Engineer: The target is a HicB-like antitoxin domain-containing protein from Anaerostipes caccae: MMKQKMAYPIVLKRTDDGYYVSIPDFDTGTQGETIADAMEMARDAIGLIGTDMEDEGKELPEPNTISPEIVPGDIVTLVDVDFLEYRKK

The starting antibody Fv is: VH: EVKLEESGGGLVQPGGSMKLSCVASGFTRQIRYMNWVRQSPEKGLDWVAEISIGDESDVTHYAESVKGRFTISRDDSKNSVYLQMNNLRPEDTGIYYCTPESIIFNYWGQGTLVTVSA VL: DVVMTQTPLSLPVSLGDQASISCRSSQSLVYSHRYSALHWFLQKPGQSPKLLIYKAILLASGVPERFSGSGSGTDFTLKISRVEAEDLGVYFCSQTYTYPLTFGGGTKLEIK

Predicted structure:
Amino acid sequence: MMKQKMAYPIVLKRTDDGYYVSIPDFDTGTQGETIADAMEMARDAIGLIGTDMEDEGKELPEPNTISPEIVPGDIVTLVDVDFLEYRKK
Amino acid sequence: EVKLEESGGGLVQPGGSMKLSCVASGFTRQIRYMNWVRQSPEKGLDWVAEISIGDESDVTHYAESVKGRFTISRDDSKNSVYLQMNNLRPEDTGIYYCTPESIIFNYWGQGTLVTVSA
Amino acid sequence: DVVMTQTPLSLPVSLGDQASISCRSSQSLVYSHRYSALHWFLQKPGQSPKLLIYKAILLASGVPERFSGSGSGTDFTLKISRVEAEDLGVYFCSQTYTYPLTFGGGTKLEIK
């Protein structure tokens, strides 16, 4: 059934031009120029993928709250996604 | 594992007819969008038709070059999508692929060759 | 119809080089927020196309991080940071913003 909100871990990795963003639960990645931009890009990616999965009748991945593999300089954080609000945009 | 297998291609004379099949296997659920795309050396990749699940009935879309000659359909009981091709022309020659348009199910089958030649 | 123009048509490289492939659309493909309805595929010799990047930016499952996509609207770039032998083949962009769905003409990545 419809999940309104979920939170997913992401890993931001510094690059020459900003950040690469790994989204492990969805086996994908995106990018951003700043930390804030990267987090917004990740939230939007999760919203796009998650709503497509729901439209196909698939369950969303459970968020992995176990610390992912990181190296010095990586940023690990959570992004929340409101799938019902995402669909309204 | 999602697998898509096209079949039904072959040699046909201009003006002839042919029906292609695409069988989907390894699905846990029905694919919402299925497309036929063809590939030839002269034209490259060339979208042909799409069928999707609508709220009440199937929704279909066709490339202008095939409207009125080709019909896309599906049979849910067989997990299959079909392309009925009528009044075939030499320019319809190519490898025909079925492929979903979905973030999760972006697979292309192996293709089936259609040759339209006198 | 949205015309998809790829450049270059052929891109000779040495293994280990960076490669960059361009795709331009005849109209904006902005789909949602900052994602565009543009996708990148690789077709290796004798194989069907395989998705690399969708919505211009998002890596498809199992695609190595050396691949990246950028751009929004009408101008898009696929980059390979270090070309490997398995990356050789023809790259296509496509749009799913509006019917008819359309493809670029392809860019052949090949050894010098």
């Amino acid at each position: 059934m419809m999940k309104q909100k979920m939170a997913y871990p992401i890993v931001l990795k510094r690059t020459d031009d900003g950040y690469y963003v790994s989204i492990p639960d969805f086996d994908t990645g995106t990018q951003g120029e700043t930390i804030a931009d990267a987090m917004e890009m990740a939230r939007d990616a999760i919203g796009l993928i998650g709503t497509d999965m729901e439209d196909e009748g698939k369950e969303l991945p459970e968020p992995n709250t176990i610390s992912p593999e990181i190296v010095p300089g990586d940023i690990v954080t959570l992004v929340d996604v409101d799938f019902l609000e995402y669909r309204k945009k | 594992e999602v697998k898509l297998e096209e079949s039904g291609g072959g040699l046909v004379q201009p003006g002839g007819s042919m029906k292609l099949s695409c069988v989907a296997s390894g699905f846990t659920r029905q694919i919402r969008y299925m497309n036929w795309v063809r590939q030839s050396p002269e034209k490259g990749l060339d979208w042909v038709a799409e069928i999707s699940i609508g709220d009440e009935s199937d929704v279909t879309h066709y490339a202008e070059s095939v409207k009125g000659r080709f019909t896309i359909s599906r049979d849910d009981s067989k997990n299959s999508v079909y392309l009925q091709m009528n009044n075939l022309r030499p320019e319809d020659t190519g490898i025909y692929y079925c492929t979903p348009e979905s973030i999760i199910f972006n697979y292309w089958g192996q293709g089936t060759l259609v040759t339209v030649s006198a | 119809d949205v015309v998809m123009t790829q450049t270059p048509l052929s891109l000779p490289v040495s293994l280990g080089d960076q490669a960059s492939i361009s795709c331009r659309s005849s109209q904006s493909l902005v789909y949602s927020h900052r994602y565009s309805a543009l996708h990148w595929f690789l077709q290796k010799p004798g194989q069907s196309p395989k998705l690399l990047i969708y919505k211009a930016i998002l890596l498809a499952s199992g695609v190595p991080e050396r691949f990246s996509g950028s751009g929004s609207g009408t101008d898009f770039t696929l980059k390979i940071s270090r070309v490997e032998a398995e990356d050789l083949g023809v790259y296509f962009c496509s749009q799913t913003y509006t019917y008819p769905l359309t493809f670029g003409g392809g860019t052949k990545l090949e050894i010098k």

What does the site look like?

Analyst: VL Tyr35 and Leu58 lie against a helical surface around target Ala45, while the VL Leu59 backbone hydrogen-bonds to a target strand at Thr28 and Gly29. VH CDR-H3 meets an acidic stretch around target Asp52 and Glu56. Numbering is sequential along each chain. All structures and binding outcomes here are computed rather than measured.

Engineer: Call the best design so far the template. Would changing VL serine 61 to tyrosine hurt its grip?

Analyst: Yes, predicted binding weakens. The serine hydrogen-bonds to target Asp27, and a bulky ring probably cannot put its hydroxyl in the same place. The mutant has no reliable pose to confirm that.

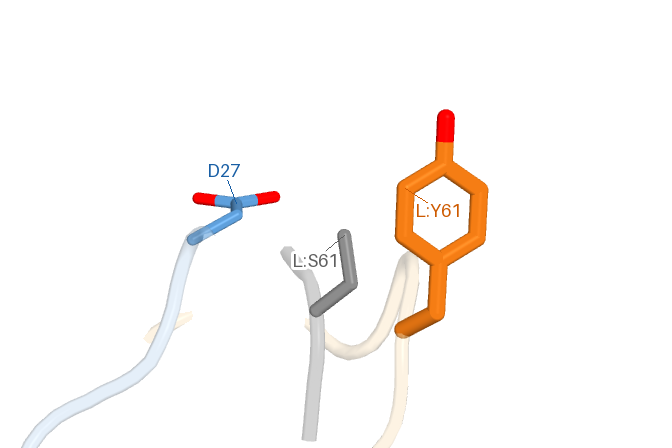
VL serine 61 to tyrosine, with the old side chain gray, the new one orange and target Asp27 blue. The close-ups each come from a single predicted structure, whose polar contacts are dashed; only those that persist from model to model count as bonds in the text.

Engineer: Is the effect of VH arginine 32 to leucine positive, negative or null?

Analyst: Negative, as modelled. This CDR-H1 arginine only grazes target Asp55 and Glu56, but its charge may suit those acids. Where leucine would sit is uncertain.

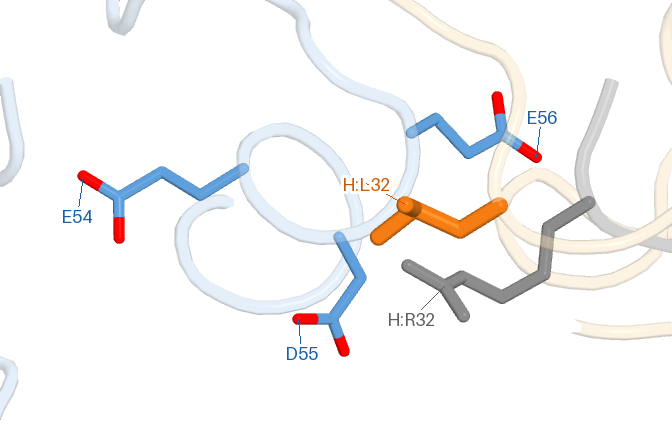
VH arginine 32 to leucine, near target Glu54, Asp55 and Glu56.

Engineer: I need something at least as good as the template. Does VL arginine 34 to asparagine qualify?

Analyst: No, it is predicted to fall short. This CDR-L1 arginine forms a salt bridge with target Asp37 and rests against Met41. The mutant cannot be placed confidently, but a short, neutral amide may replace those contacts poorly.

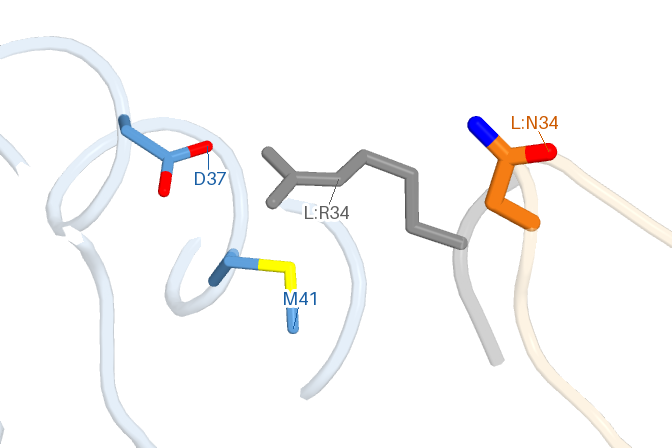
VL serine-flanked CDR-L1 with arginine 34 to asparagine laid onto the earlier pose, beside target Asp37 and Met41.

Engineer: Does VH serine 102 to aspartate, with VL leucine 58 to tyrosine, enhance affinity?

Analyst: No, predicted affinity drops sharply. The serine brushes target Glu56, and the leucine sits against target Ala45. Charge repulsion and crowding are both plausible, but no dependable pose separates them.

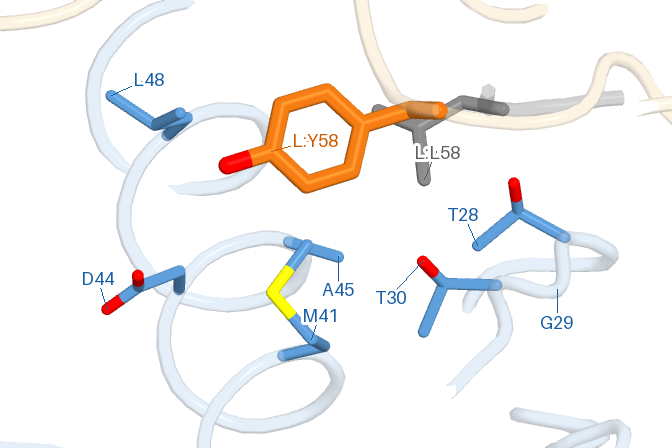
VL leucine 58 to tyrosine in the double mutant, near target Thr30, Ala45 and Leu48.

Engineer: Would VL leucine 58 to tyrosine hurt on its own?

Analyst: Yes, it greatly weakens modelled binding even without the aspartate. The pose is again uncertain, but I infer limited room between the target's helix and strand.

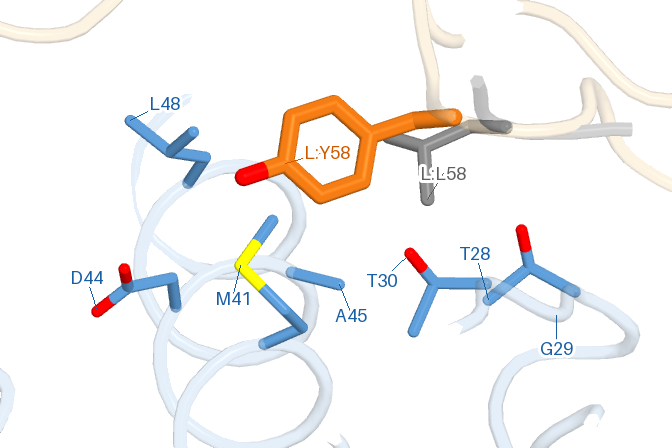
VL leucine 58 to tyrosine alone, near target Thr30, Ala45 and Leu48.

Engineer: What is the effect of VL leucine 58 to phenylalanine?

Analyst: Negative in the prediction, with no trustworthy pose. Omitting the hydroxyl does not recover leucine's performance, so the ring itself probably fits poorly by target Ala45. The starting design remains the template.

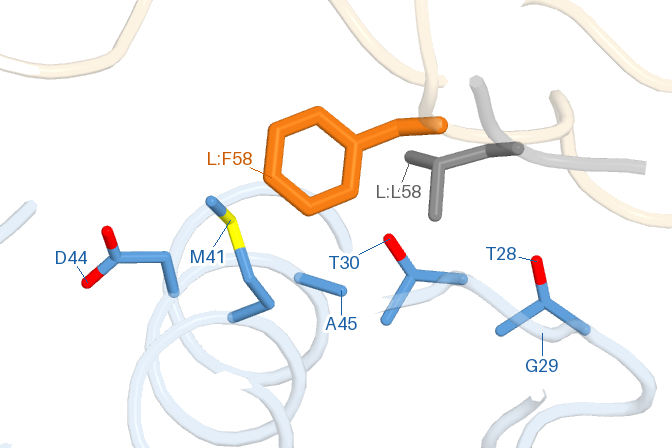
VL leucine 58 to phenylalanine, near target Thr30, Met41 and Ala45.

Engineer: Does VL tyrosine 97 to glutamine at least match the template?

Analyst: Yes, it surpasses it in predicted binding and becomes the template. Neither residue at this CDR-L3 position holds a steady target contact, and VL His33 loses its packing against target Tyr86. The contacts do not explain the gain.

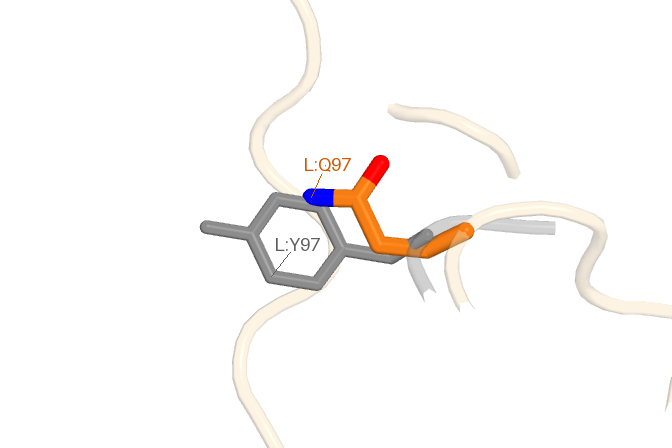
VL tyrosine 97 to glutamine, with no target residue close enough to draw.

Engineer: Does VH arginine 32 to valine, plus VL arginine 34 to histidine, raise affinity?

Analyst: No, computed affinity falls. Valine packs against target Asp55. Histidine keeps the target Met41 contact and trades the Asp37 salt bridge for a hydrogen bond and packing with Glu40. Removing two positive charges near an acidic surface may be costly, but neither change is isolated.

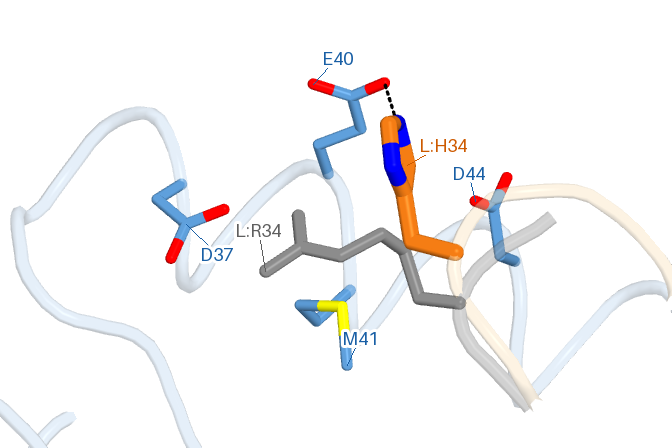
VL arginine 34 to histidine, among target Asp37, Glu40, Met41 and Asp44.

Engineer: Would VL tyrosine 35 to phenylalanine loosen the grip?

Analyst: No, it is expected to improve it, and the change is kept. Tyrosine's hydrogen bonds to target Thr30 and the Met41 backbone go, along with some nearby packing, but the ring stays against Asp44 and Leu48. VL Arg34 gains packing with target Glu40 and Asp44, and a salt bridge to Asp44. Losing the hydroxyl may let the loop settle more favorably.

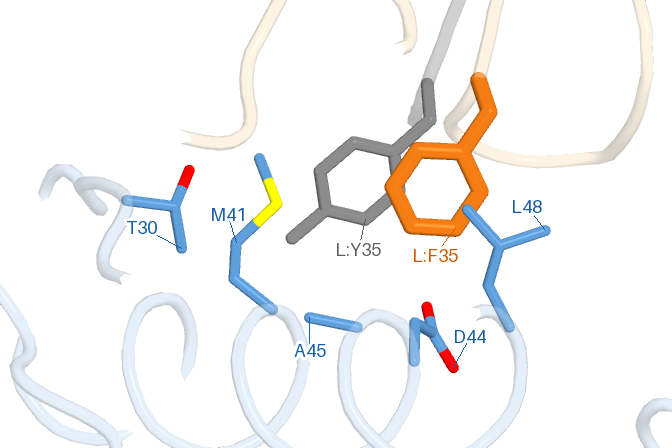
VL tyrosine 35 to phenylalanine, near target Thr30, Met41, Asp44 and Leu48.

Engineer: Is VH isoleucine 53 to lysine, with VL isoleucine 57 to valine, positive, negative or null?

Analyst: Positive for predicted affinity, so both enter the template. VH position 53, in CDR-H2, has no steady target contact either way. Valine keeps isoleucine's backbone hydrogen bond to target Thr30 and its packing against Met41. These unchanged contacts leave the gain unexplained.

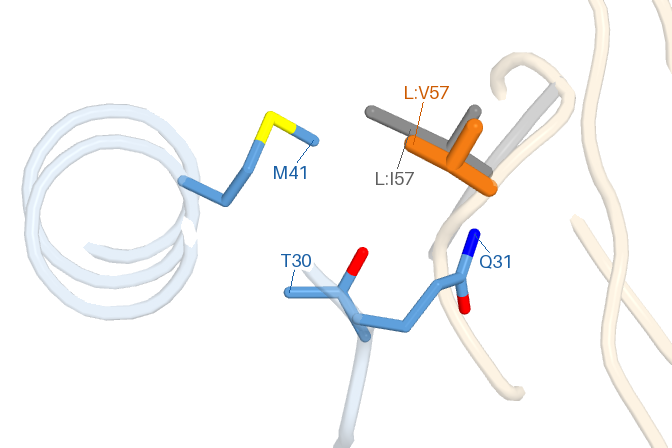
VL isoleucine 57 to valine, beside target Thr30, Gln31 and Met41.

Engineer: Does VH isoleucine 103 to glycine, with VL leucine 58 to tyrosine, clear the new bar?

Analyst: No, it is predicted to fall far short. Glycine gives up packing against target Leu48, Ile49 and Asp52. Tyrosine keeps target Thr30 and Ala45 and reaches Leu48, but VL Arg34 loses target Asp37 and Met41. Tyrosine alone is very damaging in the starting design, so glycine's share is unclear.

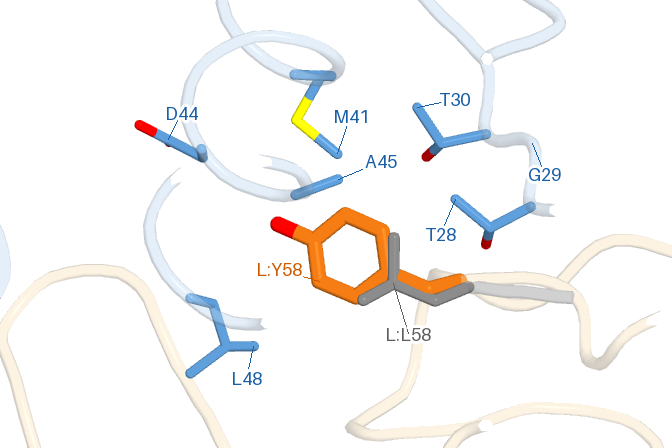
VL leucine 58 to tyrosine, with target Thr30, Met41, Ala45 and Leu48.

Engineer: Does VH isoleucine 103 to leucine, with VL valine 57 to phenylalanine, enhance affinity?

Analyst: No, modelled affinity is diminished. Leucine retains target Asp52 but loses Leu48 and Ile49. Phenylalanine keeps valine's contacts, and VL His33 picks up target Lys89. Isoleucine's branching may suit that hydrophobic patch better, though either change could be responsible.

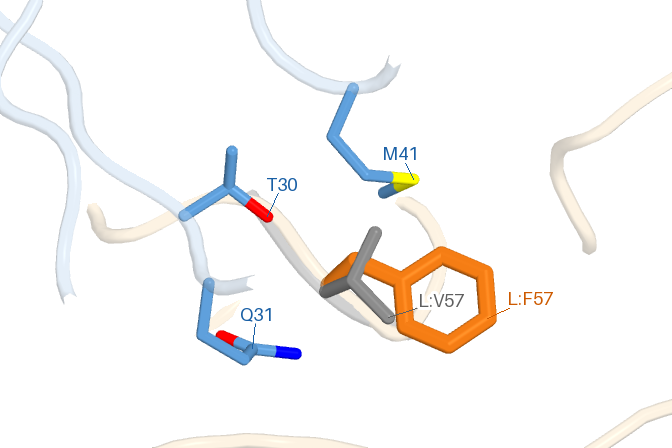
VL valine 57 to phenylalanine, beside target Thr30, Gln31 and Met41.

Engineer: Would VH arginine 32 to lysine hurt?

Analyst: No, predicted binding holds about steady, and the template stays. Here arginine forms a salt bridge with target Asp52 and touches Glu56, whereas lysine pairs with Asp55. Alongside the leucine and valine mutants, this suggests that positive charge matters more than the particular partner.

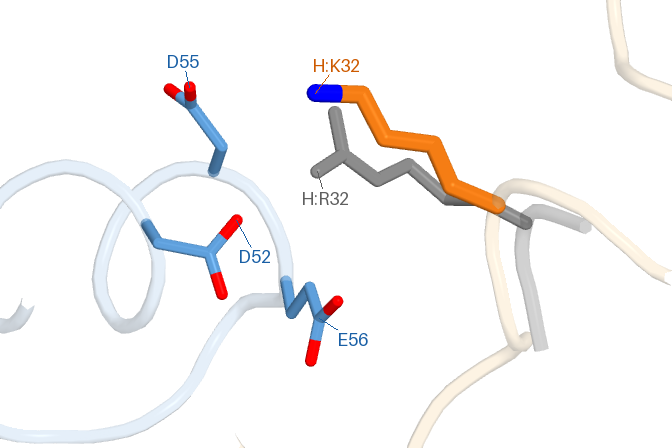
VH arginine 32 to lysine, near target Asp52, Asp55 and Glu56.

Engineer: Which way does VL lysine 55 to glycine move affinity?

Analyst: Steeply down in the prediction. Lysine only skims target Leu48, glycine has no steady contact, and VL Ser61 loses packing against target Asp27. That hardly explains so large a loss. Glycine might make this part of CDR-L2 too flexible.

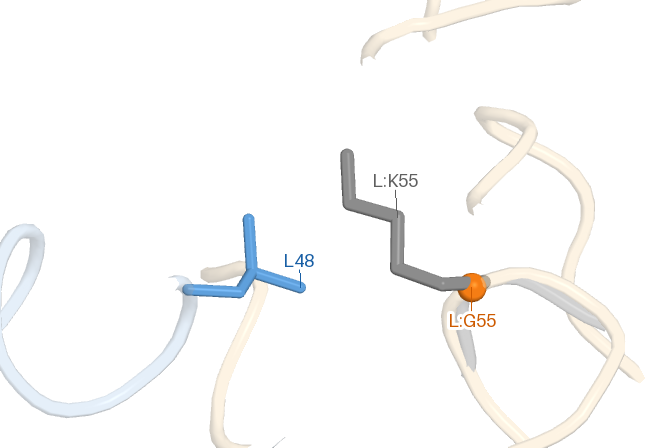
VL lysine 55 to glycine, near target Leu48.

Engineer: Is VH phenylalanine 105 to glutamine, with VL phenylalanine 35 to leucine, as good as the template?

Analyst: No, its computed binding is far weaker. Glutamine merely brushes target Glu56 and Lys58, where the ring packs against Lys58. Leucine keeps target Leu48 but loses Asp44 and Ala45, and VL Leu59 loses target Tyr20. Reduced aromatic packing is a likely cause, at either position or both.

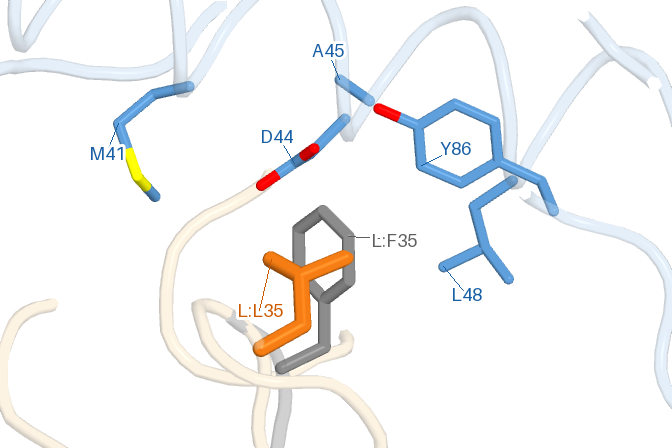
VL phenylalanine 35 to leucine, near target Asp44, Ala45 and Leu48.

Engineer: Does VL arginine 34 to histidine, with VL alanine 56 to glycine, enhance affinity?

Analyst: Yes, predicted affinity rises, and both are kept. Histidine gives up salt bridges to target Asp37, Glu40 and Asp44, but still packs against Glu40, Met41 and Asp44, and hydrogen-bonds to Asp44. VL position 56 has no steady target contact before or after. Glycine may ease the loop's fit, but neither change can take sole credit.

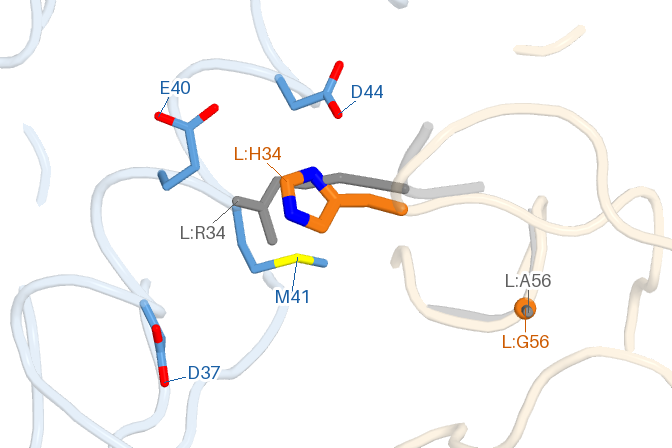
VL arginine 34 to histidine and alanine 56 to glycine, with target Asp37, Glu40, Met41 and Asp44.

Engineer: Would VH isoleucine 104 to arginine weaken the grip?

Analyst: No, binding is expected to stay about level, so the template stands. Arginine keeps the contact with target Ile49 and adds Met53. Its long aliphatic stem probably stands in for isoleucine.

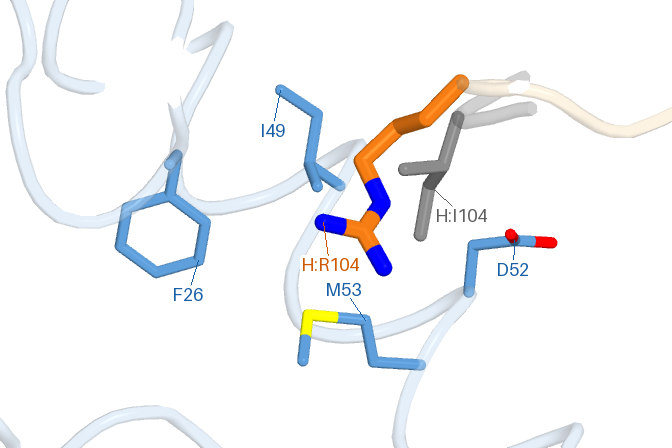
VH isoleucine 104 to arginine, near target Phe26, Ile49, Asp52 and Met53.

Engineer: Is VL tyrosine 54 to lysine, with VL leucine 59 to threonine, positive, negative or null?

Analyst: Negative, as computed. The framework tyrosine lightly touches target Thr28 and Ile49, and lysine only Thr28. Threonine keeps the backbone bonds to the target strand and adds a hydrogen bond to Gly29, but loses packing against Tyr20 and Gly29. That packing may be worth more than the extra bond, though lysine could also contribute.

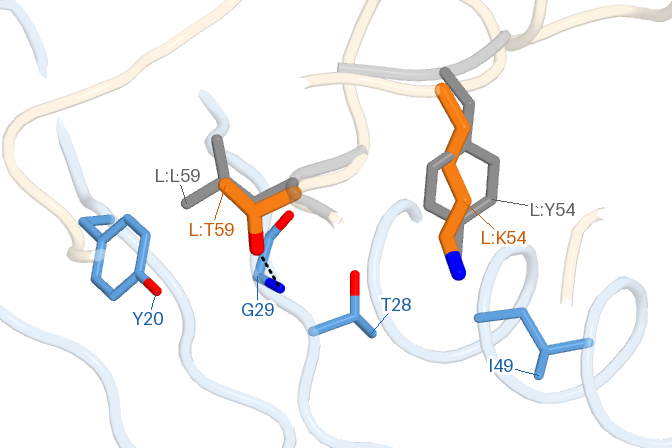
VL leucine 59 to threonine and tyrosine 54 to lysine, with target Tyr20, Thr28, Gly29 and Ile49.

Engineer: Which design is best overall?

Analyst: The one carrying VH Lys53 and VL His34, Phe35, Gly56, Val57 and Gln97. It is predicted to bind far better than the start, with a confidently modelled interface: VH: EVKLEESGGGLVQPGGSMKLSCVASGFTRQIRYMNWVRQSPEKGLDWVAEISKGDESDVTHYAESVKGRFTISRDDSKNSVYLQMNNLRPEDTGIYYCTPESIIFNYWGQGTLVTVSA VL: DVVMTQTPLSLPVSLGDQASISCRSSQSLVYSHHFSALHWFLQKPGQSPKLLIYKGVLLASGVPERFSGSGSGTDFTLKISRVEAEDLGVYFCSQTQTYPLTFGGGTKLEIK

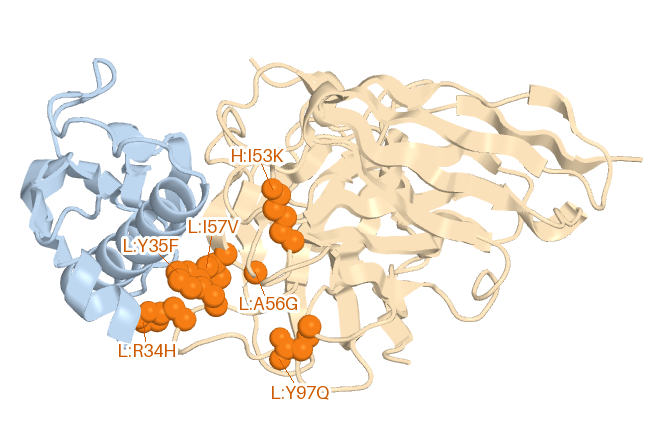
The final complex, with the target pale blue, the binder pale orange and side chains that differ from the start as orange spheres.

Engineer: What does this target want from a binder?

Analyst: The predictions favor close-fitting hydrophobic side chains along its helical face: VL Phe35 against target Asp44, Ala45 and Leu48, VL Leu58 between target Thr30 and Ala45, and VH Ile103 against target Leu48 and Asp52. VL His34 adds packing and a hydrogen bond at target Asp44.

At the target's strands, they favor backbone hydrogen bonds from VL Val57 and Leu59, that leucine's packing against target Tyr20, and a small hydroxyl side chain at VL 61 for target Asp27. The VL framework also contributes, with Glu65, Gly69 and Lys79 meeting target Tyr20, Gln31 and Asp17 respectively. VH 32 appears to prefer a positive charge, while VH 104 accepts isoleucine or arginine.

They argue against aromatic rings at VL 58, tyrosine at VL 61, asparagine at VL 34 and glycine at VL 55. Trimming VH Ile103, VH Phe105 or VL Phe35 also looks risky, though that evidence comes only from paired changes.